The starting design was an antibody Fv set against an AbrB/MazE/SpoVT family DNA-binding domain-containing protein from Bacillus. The structures described here and all effects on binding were predicted by computation, and none was measured.

Target sequence: MTIIKKIDKNGQITIPKDMLRELNFKDGLFVSVYRRQHLIIIEQKVNDAVSQCVLRNGRVSVPVELRYLLKIDNFTRLEVNVCLSTQKVFIKPLLQ

Starting design: VH: EVQLQQSGAELVRPGALVKLSCKASGFTFTDYSIHWVKQRPEQGLELIGWINPGNGRTIYDPKFQDKASITADTSSNTAYLQLSSLTSEDTAVYYCARDKDIPLGYWGQGTTLTVSS VL: DIKMTQSPSSMSASLGESVTITCKASRDIARVLSWYQQKPWKSPKTLIYYASYLDDGVPSRFSGSGSGQDYSLTISSLESDDTATYYCLQLLSKLPTFGSGTKLELK

The predicted pose of the binder on its target:
């Protein structure tokens, strides 16, 4: 089943609580948020992080550069999925 | 350069125990999960399980739960696959693999295990 | 456990043709699926991730598609170098599982 989210007015996306629980991602975690082609990837901060954000109240900021490059606004539908074994969150902007 | 260097070929007898190694270099070992994959001759790929070396968590395919033990030694940056009570069905090539910015983007060269009576 | 049913198990095709390999998951895997190419005596190589995105250096004649339970890999304009076995891998669950593989031979 596909989980659909949108960016809020502050440029943040809410990660579903059940995905956070499965990943064991807790409030205050630093995460890397970066792009591969038209896909946004979020993972726990590693030593070579490209962009750092903090997970707070289930929310992660999507950097302005990524929103510009992927043409994401407040109406853009975002498909959210997780790969548990590699602990990555995948976010795919959907065409309208 | 990211490398996963696996131990050499093993020839062992049925009933024995073997421990295969996968030495990591070119990255922070504790930051990435290591997956172990089995491939029997002329057969497909099977995931045995994976370990997160940063916290020691392991997940196994139930098929391998009583056969395999996956461990990691952070002091030597090495993941291990231990196989017990060996039979001819354990004859296979065993790979270790790590994610890249895409899943399972780096693979070791494989270790051939032969179990012979 | 998520079972991956891959078909066909083997196939032959001619240079320049287009072929499609399919994987069906036992439940919705939400596009969290990769495709690998394995040549004899070599480790697998990633072709496609998240159902449709090409890994770096993979020729554009490879393409992936699908959603829900049904996924496919298409290889257009086949070249002799495409002789290999192809595998899908679902990565949604805690335990990733491979398809059984498709051996592709060129005539």
């Amino acid at each position: 089943m596909t989980i659909i989210k949108k960016i809020d007015k502050n440029g943040q996306i809410t990660i579903p609580k059940d995905m956070l629980r499965e990943l064991n991602f807790k409030d205050g975690l630093f995460v890397s948020v970066y792009r591969r082609q038209h896909l946004i990837i979020i993972e726990q901060k590693v030593n070579d992080a490209v962009s750092q954000c903090v997970l707070r109240n289930g929310r992660v900021s999507v950097p302005v550069e990524l929103r510009y490059l992927l043409k994401i606004d407040n109406f853009t539908r975002l498909e959210v999925n997780v790969c548990l074994s590699t602990q990555k969150v995948f976010i795919k902007p959907l065409l309208q | 350069e990211v490398q996963l260097q696996q131990s050499g070929a093993e020839l062992v007898r049925p009933g024995a125990l073997v421990k295969l190694s996968c030495k990591a270099s070119g990255f922070t070992f504790t930051d990435y999960s290591i997956h172990w994959v089995k491939q029997r001759p002329e057969q497909g790929l099977e995931l045995i399980g994976w370990i997160n070396p940063g916290n020691g968590r392991t997940i196994y395919d139930p098929k391998f739960q009583d056969k395999a033990s996956i461990t990691a030694d952070t002091s030597s940056n090495t993941a291990y696959l231990q196989l017990s009570s060996l039979t001819s069905e354990d004859t296979a090539v065993y790979y270790c693999a790590r994610d890249k910015d895409i899943p399972l983007g780096y693979w070791g060269q494989g270790t051939t295990l032969t179990v012979s009576s | 456990d998520i079972k991956m049913t891959q078909s066909p198990s083997s196939m032959s095709a001619s240079l320049g043709e287009s072929v499609t390999i399919t994987c069906k998951a036992s439940r919705d895997i939400a596009r969290v699926l990769s495709w690998y190419q394995q040549k004899p005596w070599k480790s697998p190589k990633t072709l496609i991730y998240y159902a449709s995105y090409l890994d770096d250096g993979v020729p554009s004649r490879f393409s992936g598609s699908g959603s829900g339970q049904d996924y496919s890999l298409t290889i257009s304009s086949l070249e002799s170098d495409d002789t290999a076995t192809y595998y899908c891998l679902q990565l949604l669950s805690k335990l990733p599982t491979f398809g059984s593989g498709t051996k592709l031979e060129l005539k």

Residues are numbered sequentially along each chain. Antibody residues are marked HC (heavy chain) or LC (light chain), and unmarked residues belong to the target.

The Fv lay across several target strands and their connecting loops. HC D101, LC D55 and LC D56 formed salt bridges with R36, while HC D99 paired with K88. HC S33, HC H35, HC W50 and LC P96 surrounded S85, and LC Y49, LC Y50 and LC Y53 covered a patch around L39. Each subsequent design was built from and compared with the incumbent, the best design up to that point.

## Design 1

With LC D55N/L92Y/P96G, the design ranked far worse than the start. LC D55 had paired with R36, LC L92 had grazed V82 and L84, and LC P96 had rested against S85. The mutant could not be placed reliably. Exchanging a rigid proline for glycine may have loosened CDR-L3, but the three effects could not be separated.

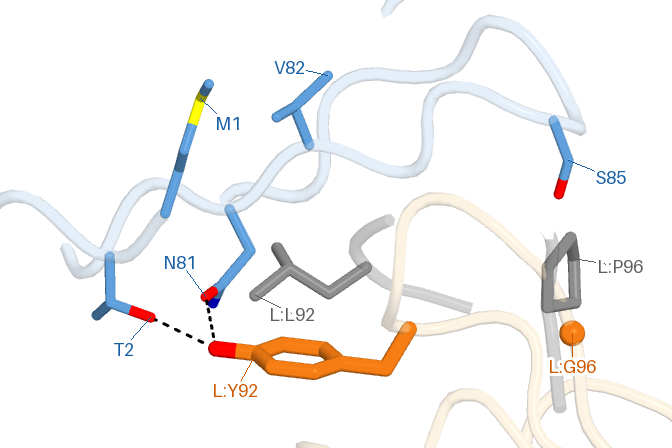
LC L92Y/P96G near target N81, V82 and S85, with old side chains in gray, new ones in orange and target residues in blue. These views use one predicted model apiece and draw its polar contacts as dashes; the text goes by what most predictions agree on, which may be fewer bonds.

## Design 2

HC K100N alone ranked far lower. The lysine, in CDR-H3, had hydrogen-bonded to K88 through its backbone, which asparagine could in principle also do. The old contact therefore did not explain the loss, and the new binding mode was uncertain.

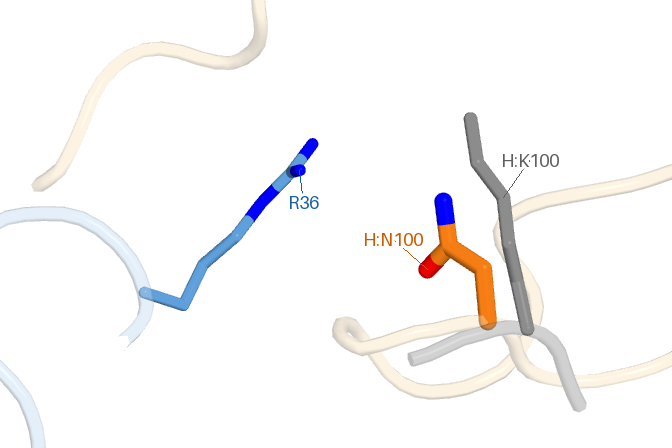
HC K100N beside target R36.

## Design 3

The modelled interface deteriorated with LC P96N. The proline ring had lain against S85, and no dependable placement emerged for asparagine. Together with the glycine in design 1, this suggested that the ring supplied useful packing or held CDR-L3 in shape.

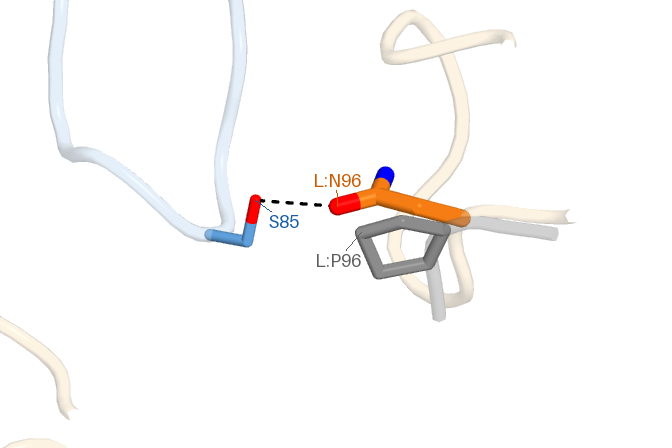
LC P96N beside target S85.

## Design 4

HC I102F/P103I ranked worse than the incumbent. These CDR-H3 residues had contacted R36 and F90, respectively. Both replacements were bulkier and may have crowded the loop, although the model was too uncertain to show this or to implicate either one.

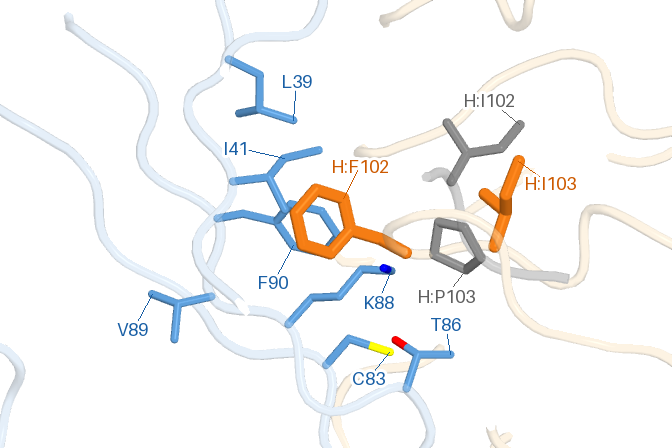
HC I102F/P103I laid onto the earlier design's pose, near target L39, I41, C83 and F90.

## Design 5

Combining HC Y32F/H35Y with LC L91I gave a far lower rank. HC Y32 had only brushed V46, whereas HC H35 had hydrogen-bonded to S85 and LC L91 had leaned on C83. The new contacts were unresolved. A tyrosine may have been too long for the histidine's place beside S85, but that mutation was not tested alone.

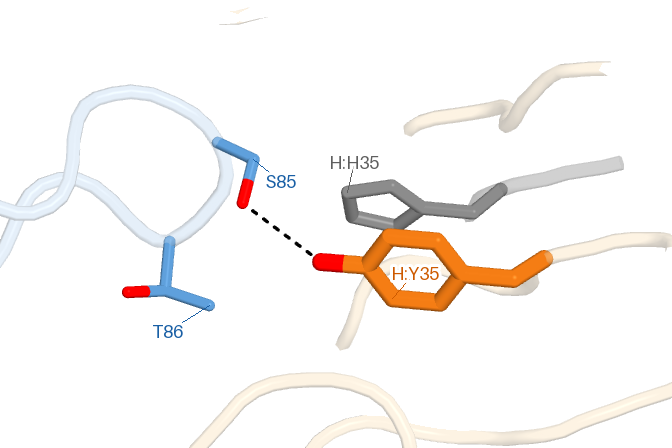
HC H35Y beside target S85 and T86.

## Design 6

After HC Y32W, the modelled interface deteriorated sharply. The CDR-H1 tyrosine's marginal contact with V46 offered little explanation, and the mutant had no well-defined position on the target. The larger indole may have disturbed the antibody's own loop packing.

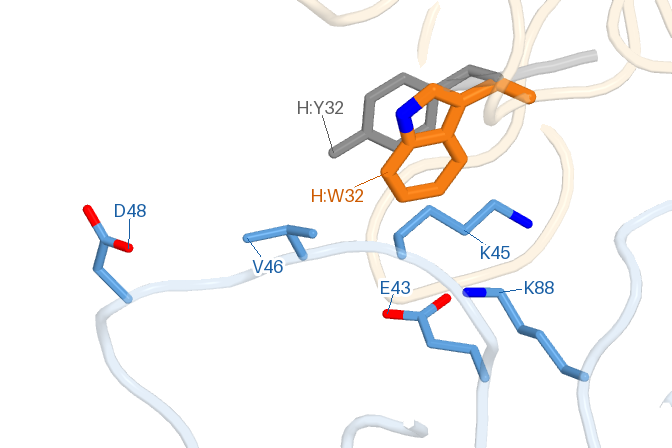
HC Y32W near target E43, K45 and V46.

## Design 7

LC A30Q/L92I ranked higher and became the incumbent. LC Q30 kept the alanine's backbone hydrogen bond to N81, and also reached the target's N-terminus, lying against M1 and T2 and hydrogen-bonding to the M1 backbone. LC I92 remained peripheral, skimming N81 and V82. Contacts of HC D31 with V46 and of LC V32 with C83 were lost. The long, polar glutamine seemed the likelier source of the gain, though it was not isolated.

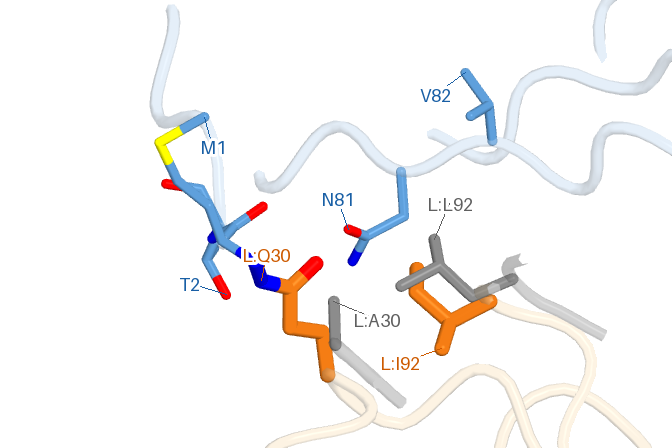
LC A30Q/L92I near target M1, T2, N81 and V82.

## Design 8

The design carrying HC S33D/D99N and LC Y53R ranked far worse. In the incumbent, HC S33 hydrogen-bonded to the S85 backbone, HC D99 formed salt bridges with K45 and K88, and LC Y53 covered Q37, H38 and L39. No trustworthy complex was obtained. Neutralizing the aspartate would have relieved repulsion from E43 but sacrificed its lysine pairings, one of several possible costs.

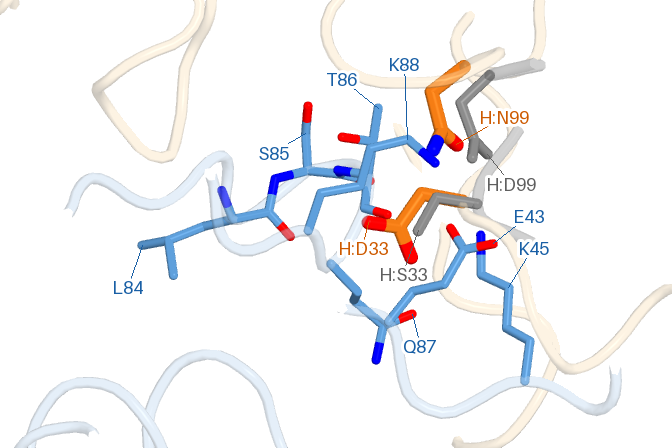
HC S33D/D99N laid onto the earlier design's pose, near target E43, K45, S85 and K88.

## Design 9

The modelled interface improved with HC P103E and LC D55N/I92L, and this design replaced the incumbent. HC E103 gave up the proline's contact with F90 to form a salt bridge with R36. LC N55 held the same arginine by a hydrogen bond in place of a salt bridge. LC L92, restored to its starting identity, just touched V82.

Elsewhere, HC K100 gained contact with R36, HC D31 bonded to the V46 backbone, and HC D99 no longer sat close to the like-charged E43, while HC N52 lost its hydrogen bond to Q87. In effect, an acidic partner of R36 had moved from CDR-L2 to CDR-H3. This may have suited the arginine better, but no single mutation could be credited.

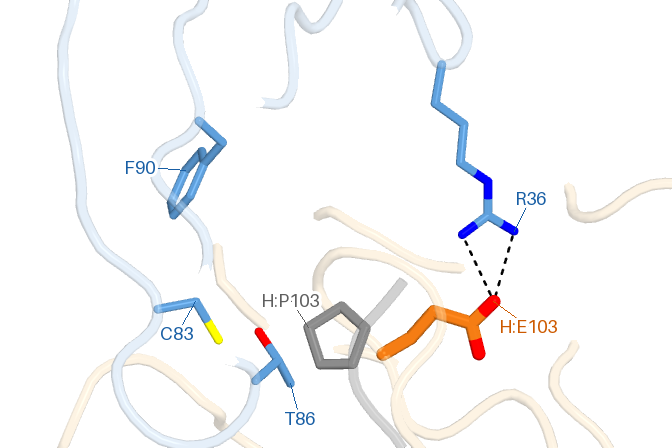
HC P103E near target R36 and F90.

## Design 10

HC W50F/K100W/D101Y ranked far below the new incumbent. HC W50 had lain against L84 and S85, and HC K100 against R36. HC D101 had paired with R36, hydrogen-bonded to Y34 and T86, and touched I41. The mutant's placement was unreliable. Two large aromatics in CDR-H3, one replacing a salt-bridging acid, plausibly fitted poorly around R36.

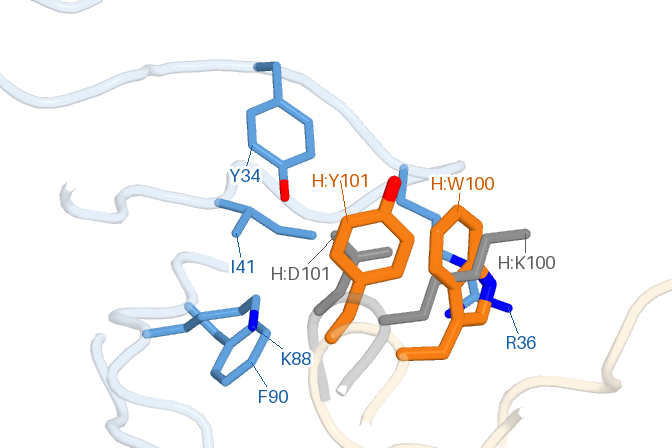
HC K100W/D101Y near target Y34, R36 and I41.

## Design 11

A lower rank followed HC D101E with LC Q30N/L92Y. HC E101 preserved the aspartate's contacts with Y34, R36, I41 and T86. The shorter LC N30 hydrogen-bonded to M1 and N81 but lacked the glutamine's packing against M1 and its bond to T2. LC Y92 made only glancing contact with V82 and L84. HC D31 lost its hold on K45 and V46, while HC N52 and LC D28 regained hydrogen bonds to Q87 and M1. These mixed changes gave no clear cause.

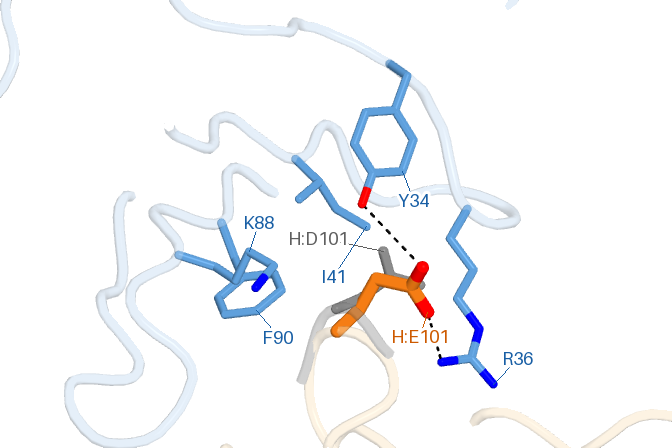
HC D101E near target Y34, R36 and I41.

## Design 12

With HC D99K and LC Y50F/L91F, the modelled interface deteriorated greatly. The mutations reversed the charge that had paired with K88, removed the hydroxyl that had bonded to E79, and enlarged the residue against C83. Repulsion between HC K99 and K88 was a plausible cost, but the complex was too poorly defined to apportion the loss.

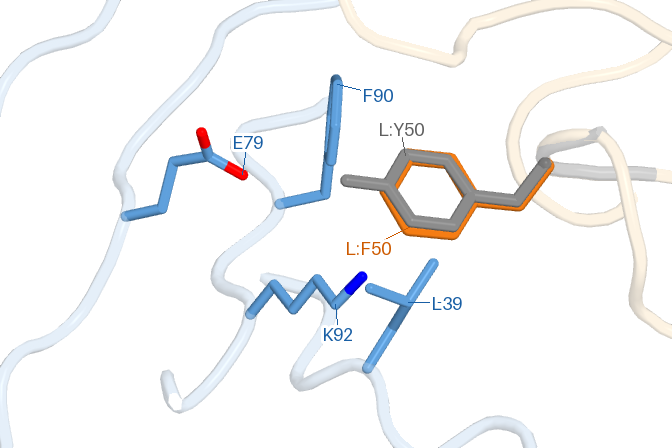
LC Y50F laid onto the earlier design's pose, near target L39, E79, F90 and K92.

## Design 13

On its own, HC I102F ranked far worse. The isoleucine had nestled against C83 and F90, and phenylalanine touched both as well as L39 and I41. However, hydrogen bonds from HC D31 to V46 and from LC L54 to Q37 disappeared, as did the packing of HC D101 against Y34. Gains at Q87 and K88 did not compensate. Consistent with design 4, the ring appeared too large for this hydrophobic site and may have displaced its neighbours.

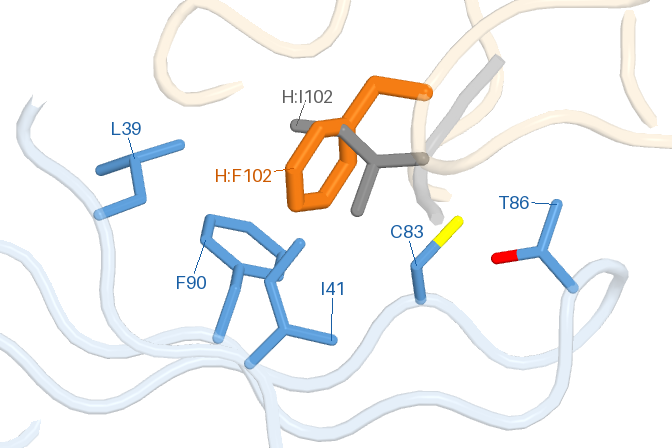
HC I102F near target L39, I41, C83 and F90.

## Design 14

HC N52I ranked better and was carried forward. Both side chains lay against Q87, and the incumbent's asparagine had made no hydrogen bond there, so a nonpolar replacement probably cost little. Nearby, HC R57 gained hydrogen bonds to Q87 and the L23 backbone, and HC H35 replaced HC S33 in bonding to the S85 backbone. HC W50 lost contact with S85, and HC D101 with Y34. The benefit may have come from this resettling around CDR-H2.

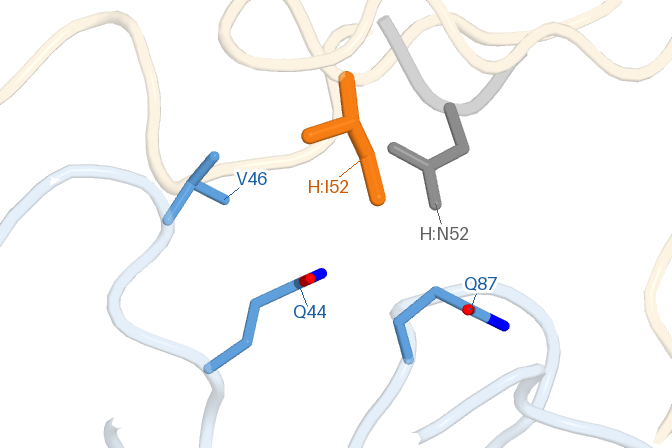
HC N52I near target Q44, V46 and Q87.

## Design 15

LC L91R/S93N produced a far lower rank. In the incumbent, LC L91 made backbone-to-backbone hydrogen bonds with L84 and S85, and LC S93 did so with S85. LC R91 touched C83 and hydrogen-bonded to S85, but the backbone pairing was gone, and LC N93 made no persistent contact. HC S33 and HC W50 recovered contacts at this loop, while HC H35 and HC D31 lost bonds. The larger side chains probably disturbed the alignment of CDR-L3.

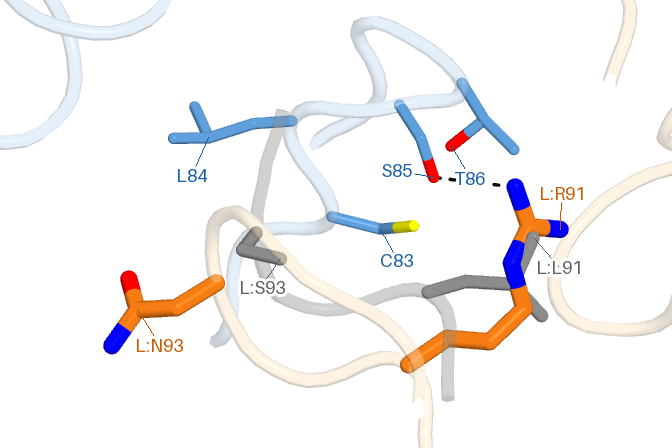
LC L91R/S93N near target C83, L84, S85 and T86.

## Design 16

The modelled interface deteriorated with HC T30Q and LC Q30F/N55E. HC Q30, like the threonine, scarcely reached V46 and N47. LC F30 still touched M1 but lost the glutamine's hydrogen bonds to M1 and N81 and its contact with T2. LC E55 restored a salt bridge with R36, and LC K94 lost contact with L84. The missing hydrogen bonds or an excess of acids around R36 could have been responsible.

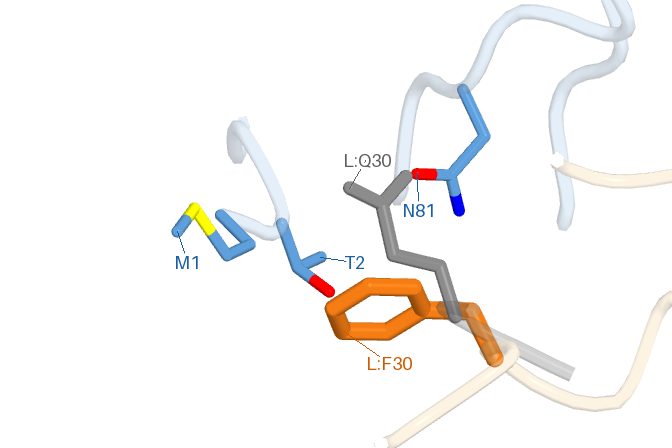
LC Q30F near target M1, T2 and N81.

## Final design and target preferences

Design 14 was the best overall and ranked far higher than the start, with a confidently predicted interface. It carried HC N52I/P103E and LC A30Q/D55N.

Final sequence: VH: EVQLQQSGAELVRPGALVKLSCKASGFTFTDYSIHWVKQRPEQGLELIGWIIPGNGRTIYDPKFQDKASITADTSSNTAYLQLSSLTSEDTAVYYCARDKDIELGYWGQGTTLTVSS VL: DIKMTQSPSSMSASLGESVTITCKASRDIQRVLSWYQQKPWKSPKTLIYYASYLNDGVPSRFSGSGSGQDYSLTISSLESDDTATYYCLQLLSKLPTFGSGTKLELK

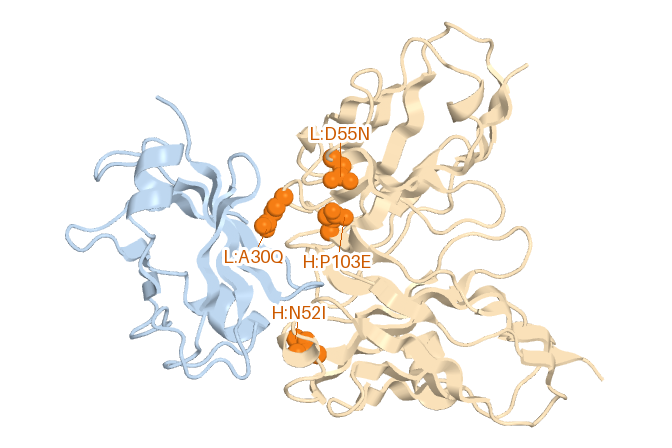
The whole final complex, with the target in pale blue, the binder in pale orange and side chains that differ from the start as orange spheres.

The predictions favored a binder that surrounded R36 with acids at HC 101 and HC 103 and a neutral amide at LC 55, while an aspartate at HC 99 paired with K88. The C83/F90 patch suited a compact aliphatic residue at HC 102, and Q87 suited isoleucine at HC 52 with arginine at HC 57. The L84–S85 loop was held by the CDR-L3 backbone, histidine at HC 35 and proline at LC 96. Glutamine at LC 30 linked the N-terminus to N81, and the CDR-L2 tyrosines covered L39, with LC Y50 bonding to E79.

The clearest mutations to avoid, each predicted to be unfavorable alone, were HC Y32W, HC K100N, HC I102F and LC P96N. Removing the charge at HC 99 or replacing LC L91 also accompanied large losses, though only in combinations. Extra bulk or an added salt bridge did not by itself ensure a better modelled interface.